# Shaping a minibinder against tRNA-specific adenosine deaminase

The starting design is a 70-residue minibinder that rests three helices against its target, tRNA-specific adenosine deaminase.

Target sequence: MPEQTILNSDEAYMSMAIELAQAAFRLGDVPVGAVLVDARGEVIARAFNNKEALQDPTAHAELTAIVQGAKACGSWRLNDCLLYVTKEPCVMCAGAILACRLKRLVYGCNDPKGGAVNSLYCLLHDDRLNHQVEVTAGVLQQQCAGLLRAFFANLRQKKS

Starting binder: QAFDEFQELSLYLSMEQFMEIIDLYAELKKYYYYKYGDDDGDDGDGKVKINNIIFKILIKIMRDMIRRRQ

Folding the sequences together gives this model.
């Protein structure tokens, strides 16, 4: 068994987030998954959308991962951490990303309807902020987008 | 809070073990919706209660998995 943590590629961490998005899909929630990674490359949070199970509108993968990671670190500051999420964060989650002083955000596909990083708003790139987050977009974006499209296509078919 | 403990325990499992727990979660959800399913579709309160029961079951299984890996 490996005793040391080796940093994985962005694609490897995003693949883990995609598995978690698939978990949300199977459980009937919007298929968004997230992992939070510390400076050593250790995954310290694994989360997926859980709004339906918890009947909680804030139970987004990103927010859940941030809360779990803060508990794991014993600190509200996650300034050495990387967040991988399959979909562009909404306004709420962009705010949480700023609030925890996240070092780097990596996301899969854009969210034209609600994305607050590069779509409706650019909340992480305002020079007036007291903290700047490094952003990488588009990692495994076709897989991430395909999962969302499949989920919403299923919802339309169930309507009939 | 059962969900909080579920989240905490998940970090002690490998990703493979955690995905096994998710598969079990999906099966328990089908079982409980079949057995106690609300045909009314009237309240999220019933779903929250069912999922809380499921989390408690999963927590026991996760604790056992963590213990046995020794």
């Amino acid at each position: 068994m490996p005793e040391q943590t080796i940093l994985n590629s962005d694609e490897a961490y995003m693949s883990m987030a995609i598995e978690l998005a698939q978990a949300a899909f199977r459980l009937g929630d919007v298929p968004v998954g997230a992992v939070l990674v510390d400076a050593r490359g250790e995954v310290i949070a694994r989360a997926f959308n859980n709004k339906e199970a918890l009947q909680d509108p804030t139970a987004h993968a990103e927010l859940t991962a941030i809360v779990q990671g803060a508990k794991a670190c014993g600190s509200w500051r996650l300034n050495d951490c990387l967040l991988y999420v399959t979909k562009e964060p909404c306004v709420m989650c962009a705010g949480a990303i700023l609030a925890c002083r996240l070092k780097r955000l990596v996301y899969g596909c854009n969210d034209p309807k609600g994305g607050a990083v590069n779509s409706l708003y650019c909340l992480l790139h305002d020079d007036r902020l007291n903290h700047q987050v490094e952003v990488t977009a588009g990692v495994l974006q076709q897989q991430c987008a395909g999962l969302l499209r499949a989920f919403f296509a299923n919802l339309r078919q169930k309507k009939s | 809070q059962a969900f909080d403990e579920f989240q905490e325990l998940s970090l002690y499992l490998s990703m493979e073990q955690f995905m096994e727990i998710i598969d079990l979660y999906a099966e328990l959800k089908k079982y409980y919706y079949y057995k106690y399913g609300d045909d009314d579709g009237d309240d999220g309160d019933g779903k929250v209660k069912i999922n809380n029961i499921i989390f408690k079951i999963l927590i026991k299984i996760m604790r056992d998995m963590i213990r046995r890996r020794q």

In binder helix 1, Phe3 lies against target Asn50, Leu54 and Thr64, and Asp4 forms a salt bridge with target Lys71. The rest of this helix and the following loop gather around target Arg46, on a strand. Helix 2 follows the target helix running through Met16 and Leu27, while helix 3 meets the target loop at Ala53 to Gln55.

All structures and effects described here are computed predictions, not measurements. Each variant is built on the best design so far, called the working design, and edits carry forward only where stated.

## 1. M15Q

Here M15Q is examined, and predicted binding is diminished by it. Binder Met15 rests against target Met16 and Arg46. Glutamine still touches Met16 and hydrogen-bonds to its backbone and to target Glu19 and Arg46. These bonds may not repay the cost of stripping water from an amide.

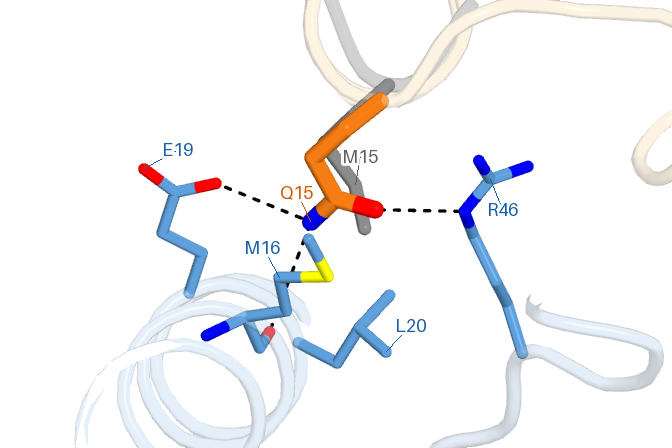
M15Q, with the old side chain in gray, the new in orange, and target Met16, Glu19, Leu20 and Arg46 in blue. Each close-up shows one of several predicted models, with close polar atoms joined by dashes; the text counts only contacts that most of the models share.

## 2. V48S

V48S is expected to lower affinity for the target. Valine in binder helix 3 leans on target Gln55, whereas serine finds no lasting contact. It is probably too small and polar to cover this loop.

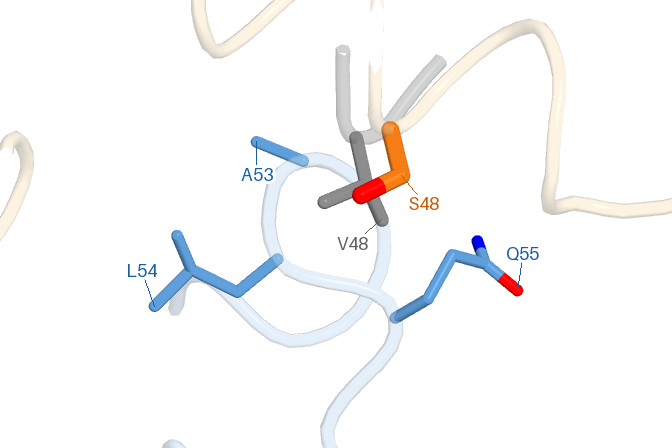
V48S beside target Ala53, Leu54 and Gln55.

## 3. M15D/N51F

The predicted affinity of M15D/N51F, set against the working design, comes out far behind. Binder Met15 originally touches target Met16 and Arg46, and binder Asn51 touches target Ala53. The variant cannot be placed reliably on the target, so there are no new contacts to explain the loss or divide it between the edits.

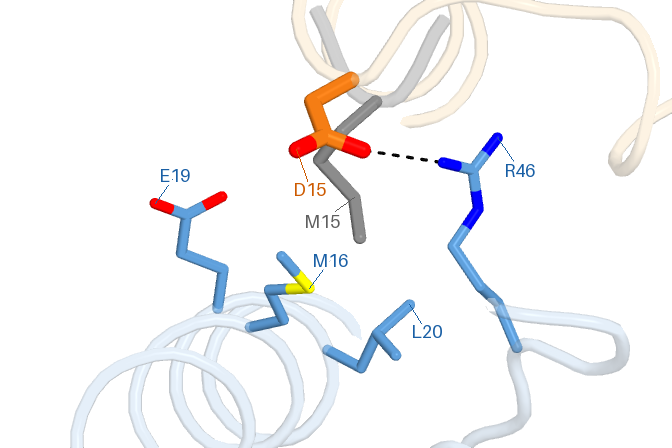
M15D with target Met16, Glu19, Leu20 and Arg46.

## 4. Y25W

The Y25W variant is modelled as little different from the working design in binding. Tyrosine in helix 2 contacts target Leu27, and the larger tryptophan also reaches target Phe48 and Ala53. Meanwhile, binder Gln7 loses its hydrogen bond to the target Arg46 backbone, which may offset the added packing.

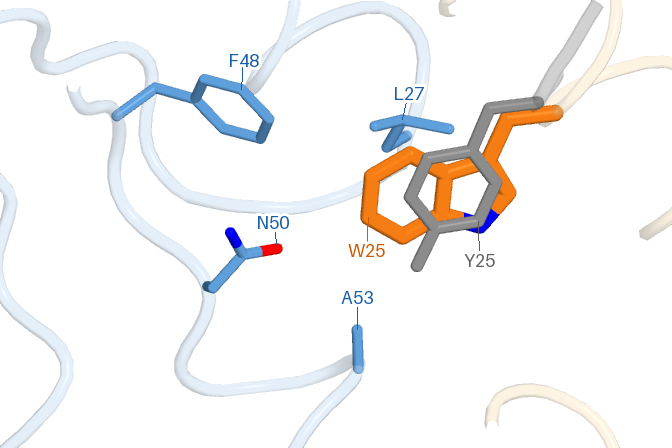
Y25W among target Leu27, Phe48, Asn50 and Ala53.

## 5. E8K/S14P

The E8K/S14P variant is predicted to engage the target more strongly than the working design, and both edits carry forward. Binder position 8 only grazes target Gln68 with either charge. In the binder loop, proline reduces Ser14's backbone hydrogen bond with target Arg46 to a faint touch, and binder Leu11 loses contact with target Gln68.

These contacts do not explain the gain. Proline may stiffen the approach to helix 2, but neither edit is tested alone.

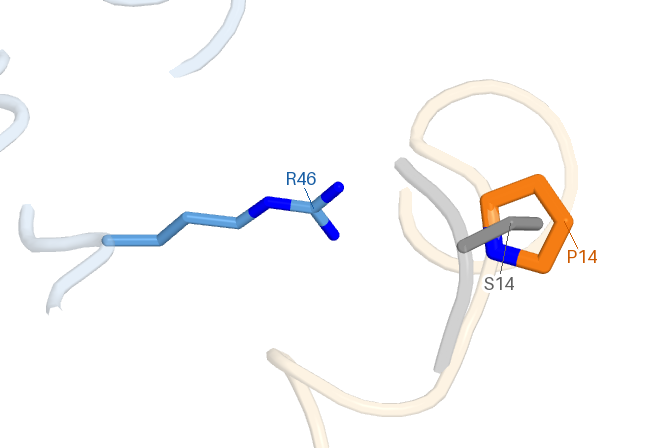
S14P next to target Arg46.

## 6. D38G

With D38G, the binder is computed to associate about as readily as the working design. Neither aspartate nor glycine at this loop position keeps contact with the target, which probably explains why removing the charge matters little.

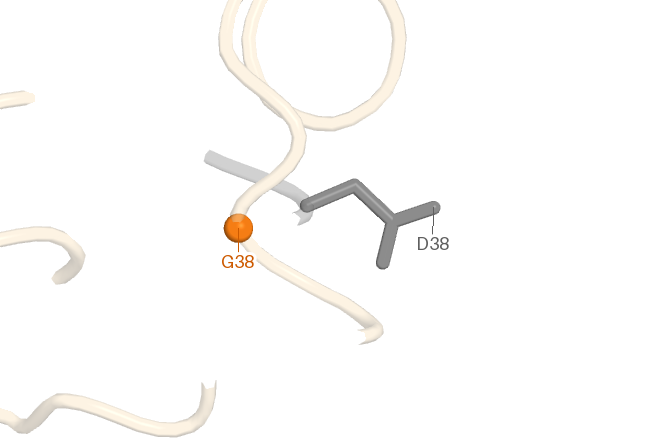
D38G, with no target residue near enough to draw.

## 7. I22M/K47E

Here I22M/K47E is examined, and predicted binding is greatly diminished. Binder Ile22 sits against target Ala23, Leu27 and Phe48; methionine gives up Leu27. Binder Lys47 skims target Ala53, and glutamate also skims Glu52 and Gln55. Elsewhere, binder Phe18 loses target Phe48, while binder Gln7 and Leu11 trade contacts with target Arg46 for packing on Gln68.

A poorer hydrophobic fit or repulsion between the glutamates could be responsible, but the two cannot be separated here.

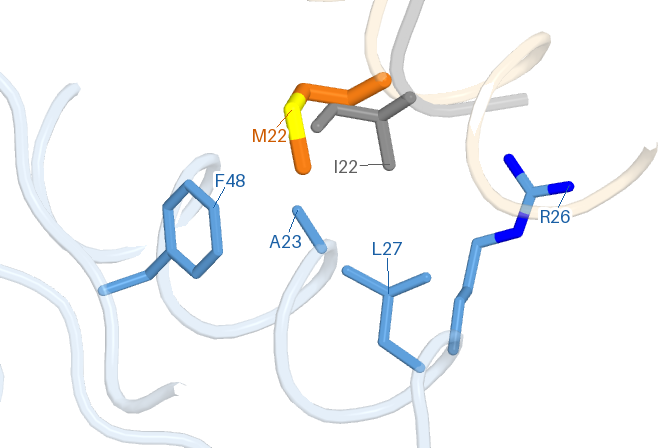
I22M facing target Ala23, Arg26, Leu27 and Phe48.

## 8. K8D/Y25T

K8D/Y25T is expected to lower affinity. Where binder Lys8 only brushes target Gln68, aspartate forms a salt bridge with target Lys71. Threonine preserves tyrosine's contact with target Leu27. Binder Leu11 regains target Gln68, but binder Phe55 leaves target Leu54. Losing that contact or the tyrosine ring may outweigh the new salt bridge, though neither edit is isolated.

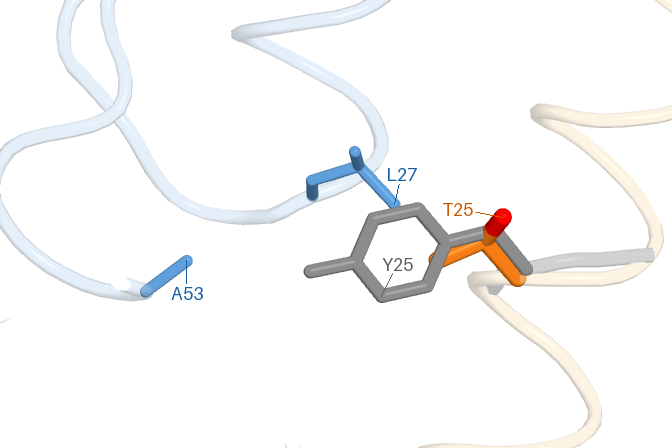
Y25T near target Leu27 and Ala53.

## 9. R69N

The computed affinity of R69N comes out roughly even with the working design. At this far end of helix 3, neither arginine nor asparagine holds on to the target, so the interface probably has little stake in the choice.

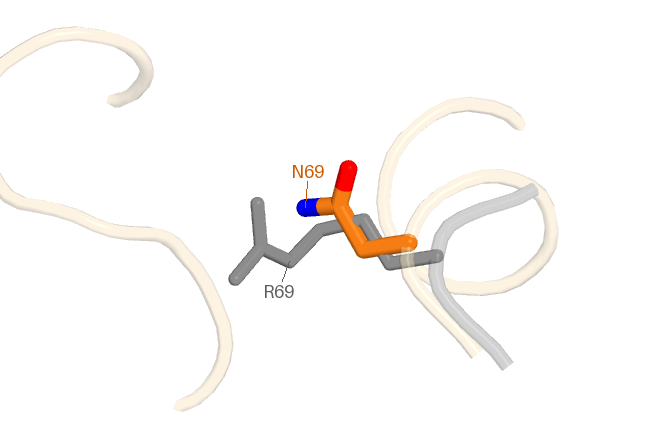
R69N, with no target residue within drawing range.

## 10. L13G/K29T

The L13G/K29T variant is predicted to be a far weaker binder than the working design. Glycine retains leucine's backbone hydrogen bond to target Arg46, but threonine loses lysine's bond to the target Leu27 backbone. Binder Tyr25 gains a hydrogen bond to target Asn50, while binder Phe3, Gln7 and Ile22 lose their links to target Asn50, Arg46 and Leu27, respectively.

Such scattered losses suggest a shift in seating, perhaps from a looser loop, threonine's shorter reach, or both.

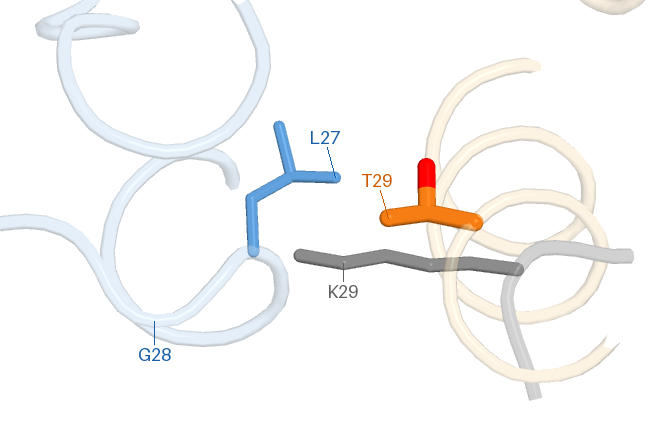
K29T beside target Leu27 and Gly28.

## 11. G44N

In the prediction, G44N engages the target about as strongly as the working design does. Glycine in helix 3 hardly reaches target Gln55, while asparagine settles against it. This extra contact apparently adds little.

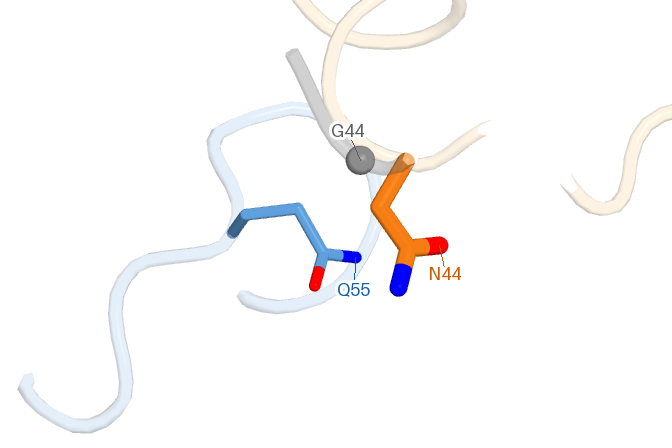
G44N next to target Gln55.

## 12. L11Q

With L11Q, the binder is expected to associate less readily than the working design. Leucine in helix 1 covers target Ile44, Ala45 and Arg46. Glutamine loses Ile44 and adds a hydrogen bond to the Arg46 backbone. A polar amide seems a poor substitute for nonpolar packing on this strand.

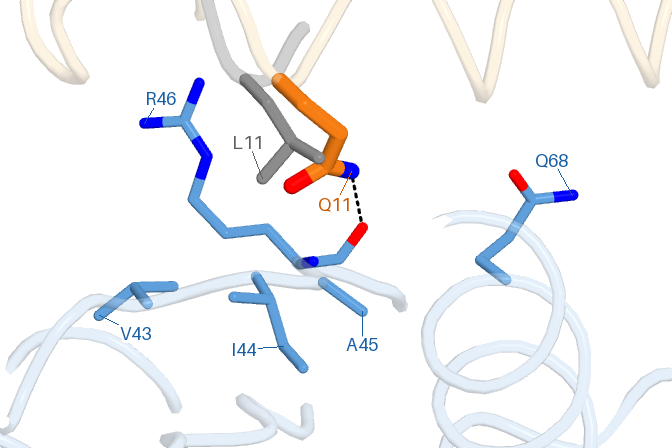
L11Q with target Val43, Ile44, Ala45, Arg46 and Gln68.

## 13. Q7D

Here Q7D is examined, and modelled binding falls sharply. Binder Gln7 bridges two target residues, hydrogen-bonding to the Arg46 backbone through its side chain and to Gln68 through its own backbone. Aspartate engages Gln68 further but loses Arg46, plausibly because it is shorter and lacks an amide donor. Binder Phe3 also loses target Asn50, and a new salt bridge from binder Lys47 to target Glu52 does not compensate.

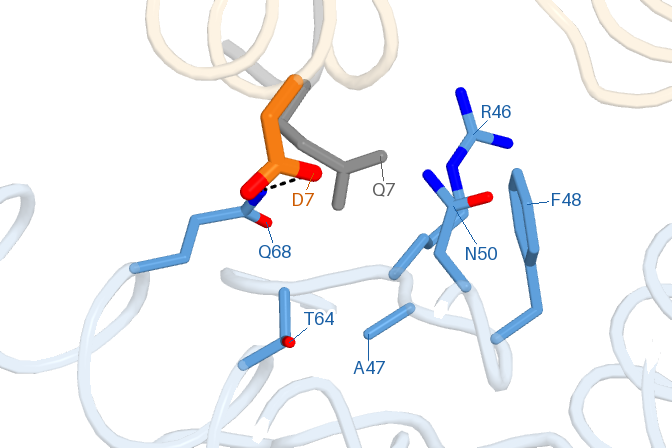
Q7D among target Arg46, Ala47, Phe48, Asn50, Thr64 and Gln68.

## 14. L11V

L11V is expected to raise affinity, and it joins the working design. Valine keeps leucine's contacts with target Ala45 and Arg46 but drops Ile44, and binder Met19 loses target Ala23. The contacts alone do not explain the gain. A compact nonpolar side chain may seat helix 1 more comfortably. Since glutamine also drops Ile44, its setback more likely reflects polarity or length.

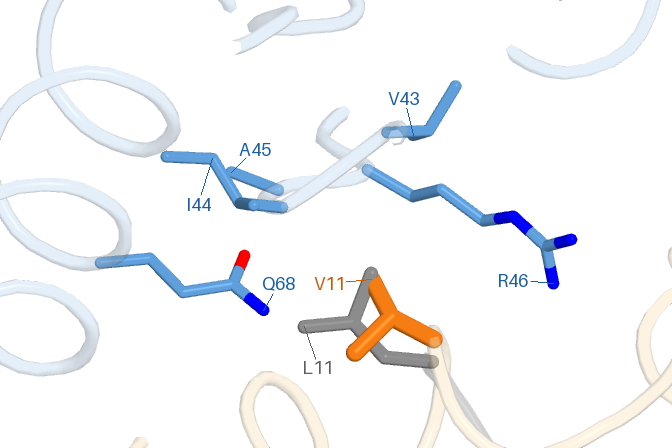
L11V with target Val43, Ile44, Ala45, Arg46 and Gln68.

## 15. K29F

The predicted affinity of K29F comes out behind that of the working design. Lysine in helix 2 donates a hydrogen bond to the target Leu27 backbone. A phenyl ring cannot do so and finds no stable contact in exchange, which likely accounts for the decline.

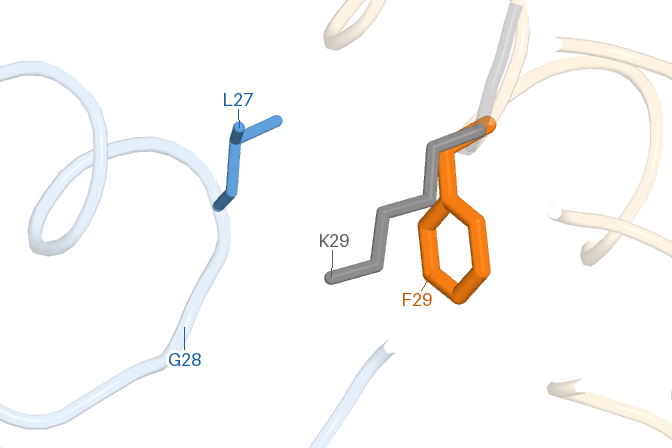
K29F beside target Leu27 and Gly28.

## 16. M15F/A26V

The M15F/A26V variant is much like the working design in computed binding. Phenylalanine keeps methionine's contacts with target Met16, Leu20 and Arg46 and adds Glu19. Valine presses on target Arg26 and Leu27, which alanine only grazes. Binder Val11 gains target Ile44, but binder Phe18 and Ile22 lose target Phe48 and Leu27, respectively. The added bulk appears merely to redistribute the packing.

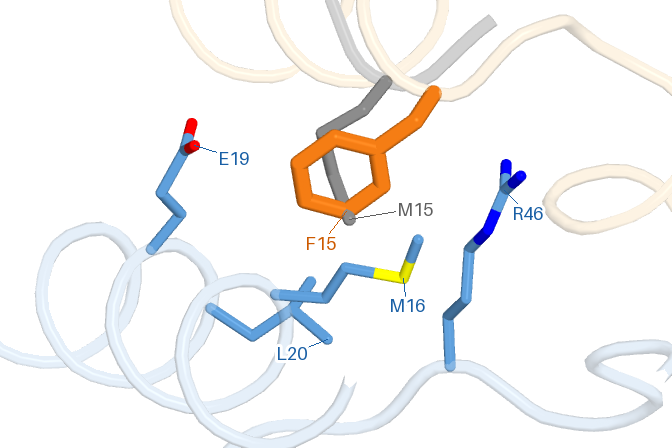
M15F facing target Met16, Glu19, Leu20 and Arg46.

## 17. E16S

The E16S variant is predicted to engage the target about as strongly as the working design. Neither side chain at this helix 2 position makes a persistent target contact. Binder Val11 picks up target Ile44 and binder Ile22 releases target Leu27, with little apparent net effect.

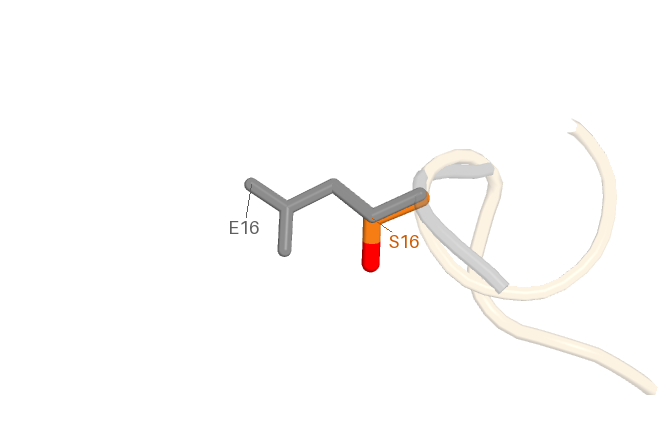
E16S, with no target residue close enough to show.

## What this target wants from a binder

The best design overall carries E8K/S14P/L11V. It is predicted to bind far better than the start, with a confidently modelled interface.

Final binder: QAFDEFQKLSVYLPMEQFMEIIDLYAELKKYYYYKYGDDDGDDGDGKVKINNIIFKILIKIMRDMIRRRQ

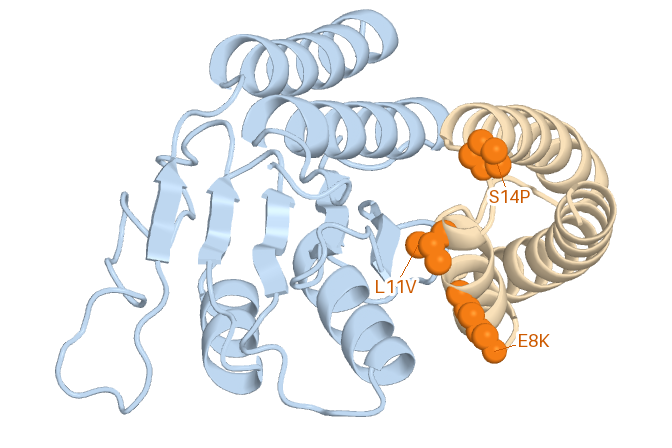
The final complex, with the target in pale blue, the binder in pale orange and the E8K/S14P/L11V side chains as orange spheres.

Along the target strand around Arg46, the predictions favor glutamine at binder position 7 to reach the backbone, and a compact nonpolar valine at 11. Binder Lys8 and Pro14 are supported only as a pair. Binder Phe3, the Asp4 salt bridge and the backbone bonds of Ser10 and Leu13 persist, though their separate worth is untested.

Along the target helix, the favored binder offers a hydrophobic face of Met15, Phe18, Ile22 and Tyr25, with Asp23 pairing with target Arg26 and Lys29 bonding to the target Leu27 backbone. Tryptophan is tolerated at binder position 25, as is phenylalanine at 15 alongside A26V. Binder Val48, Asn51 and Phe55 cover the target loop at Ala53 to Gln55.

The predictions argue against polar replacements at binder positions 11, 15 and 48, and against removing the hydrogen-bond donors at 7 and 29. The edits tried at 16, 38, 44 and 69 change little. Extra contacts alone are a poor guide, since a new one often arrives with a loss elsewhere.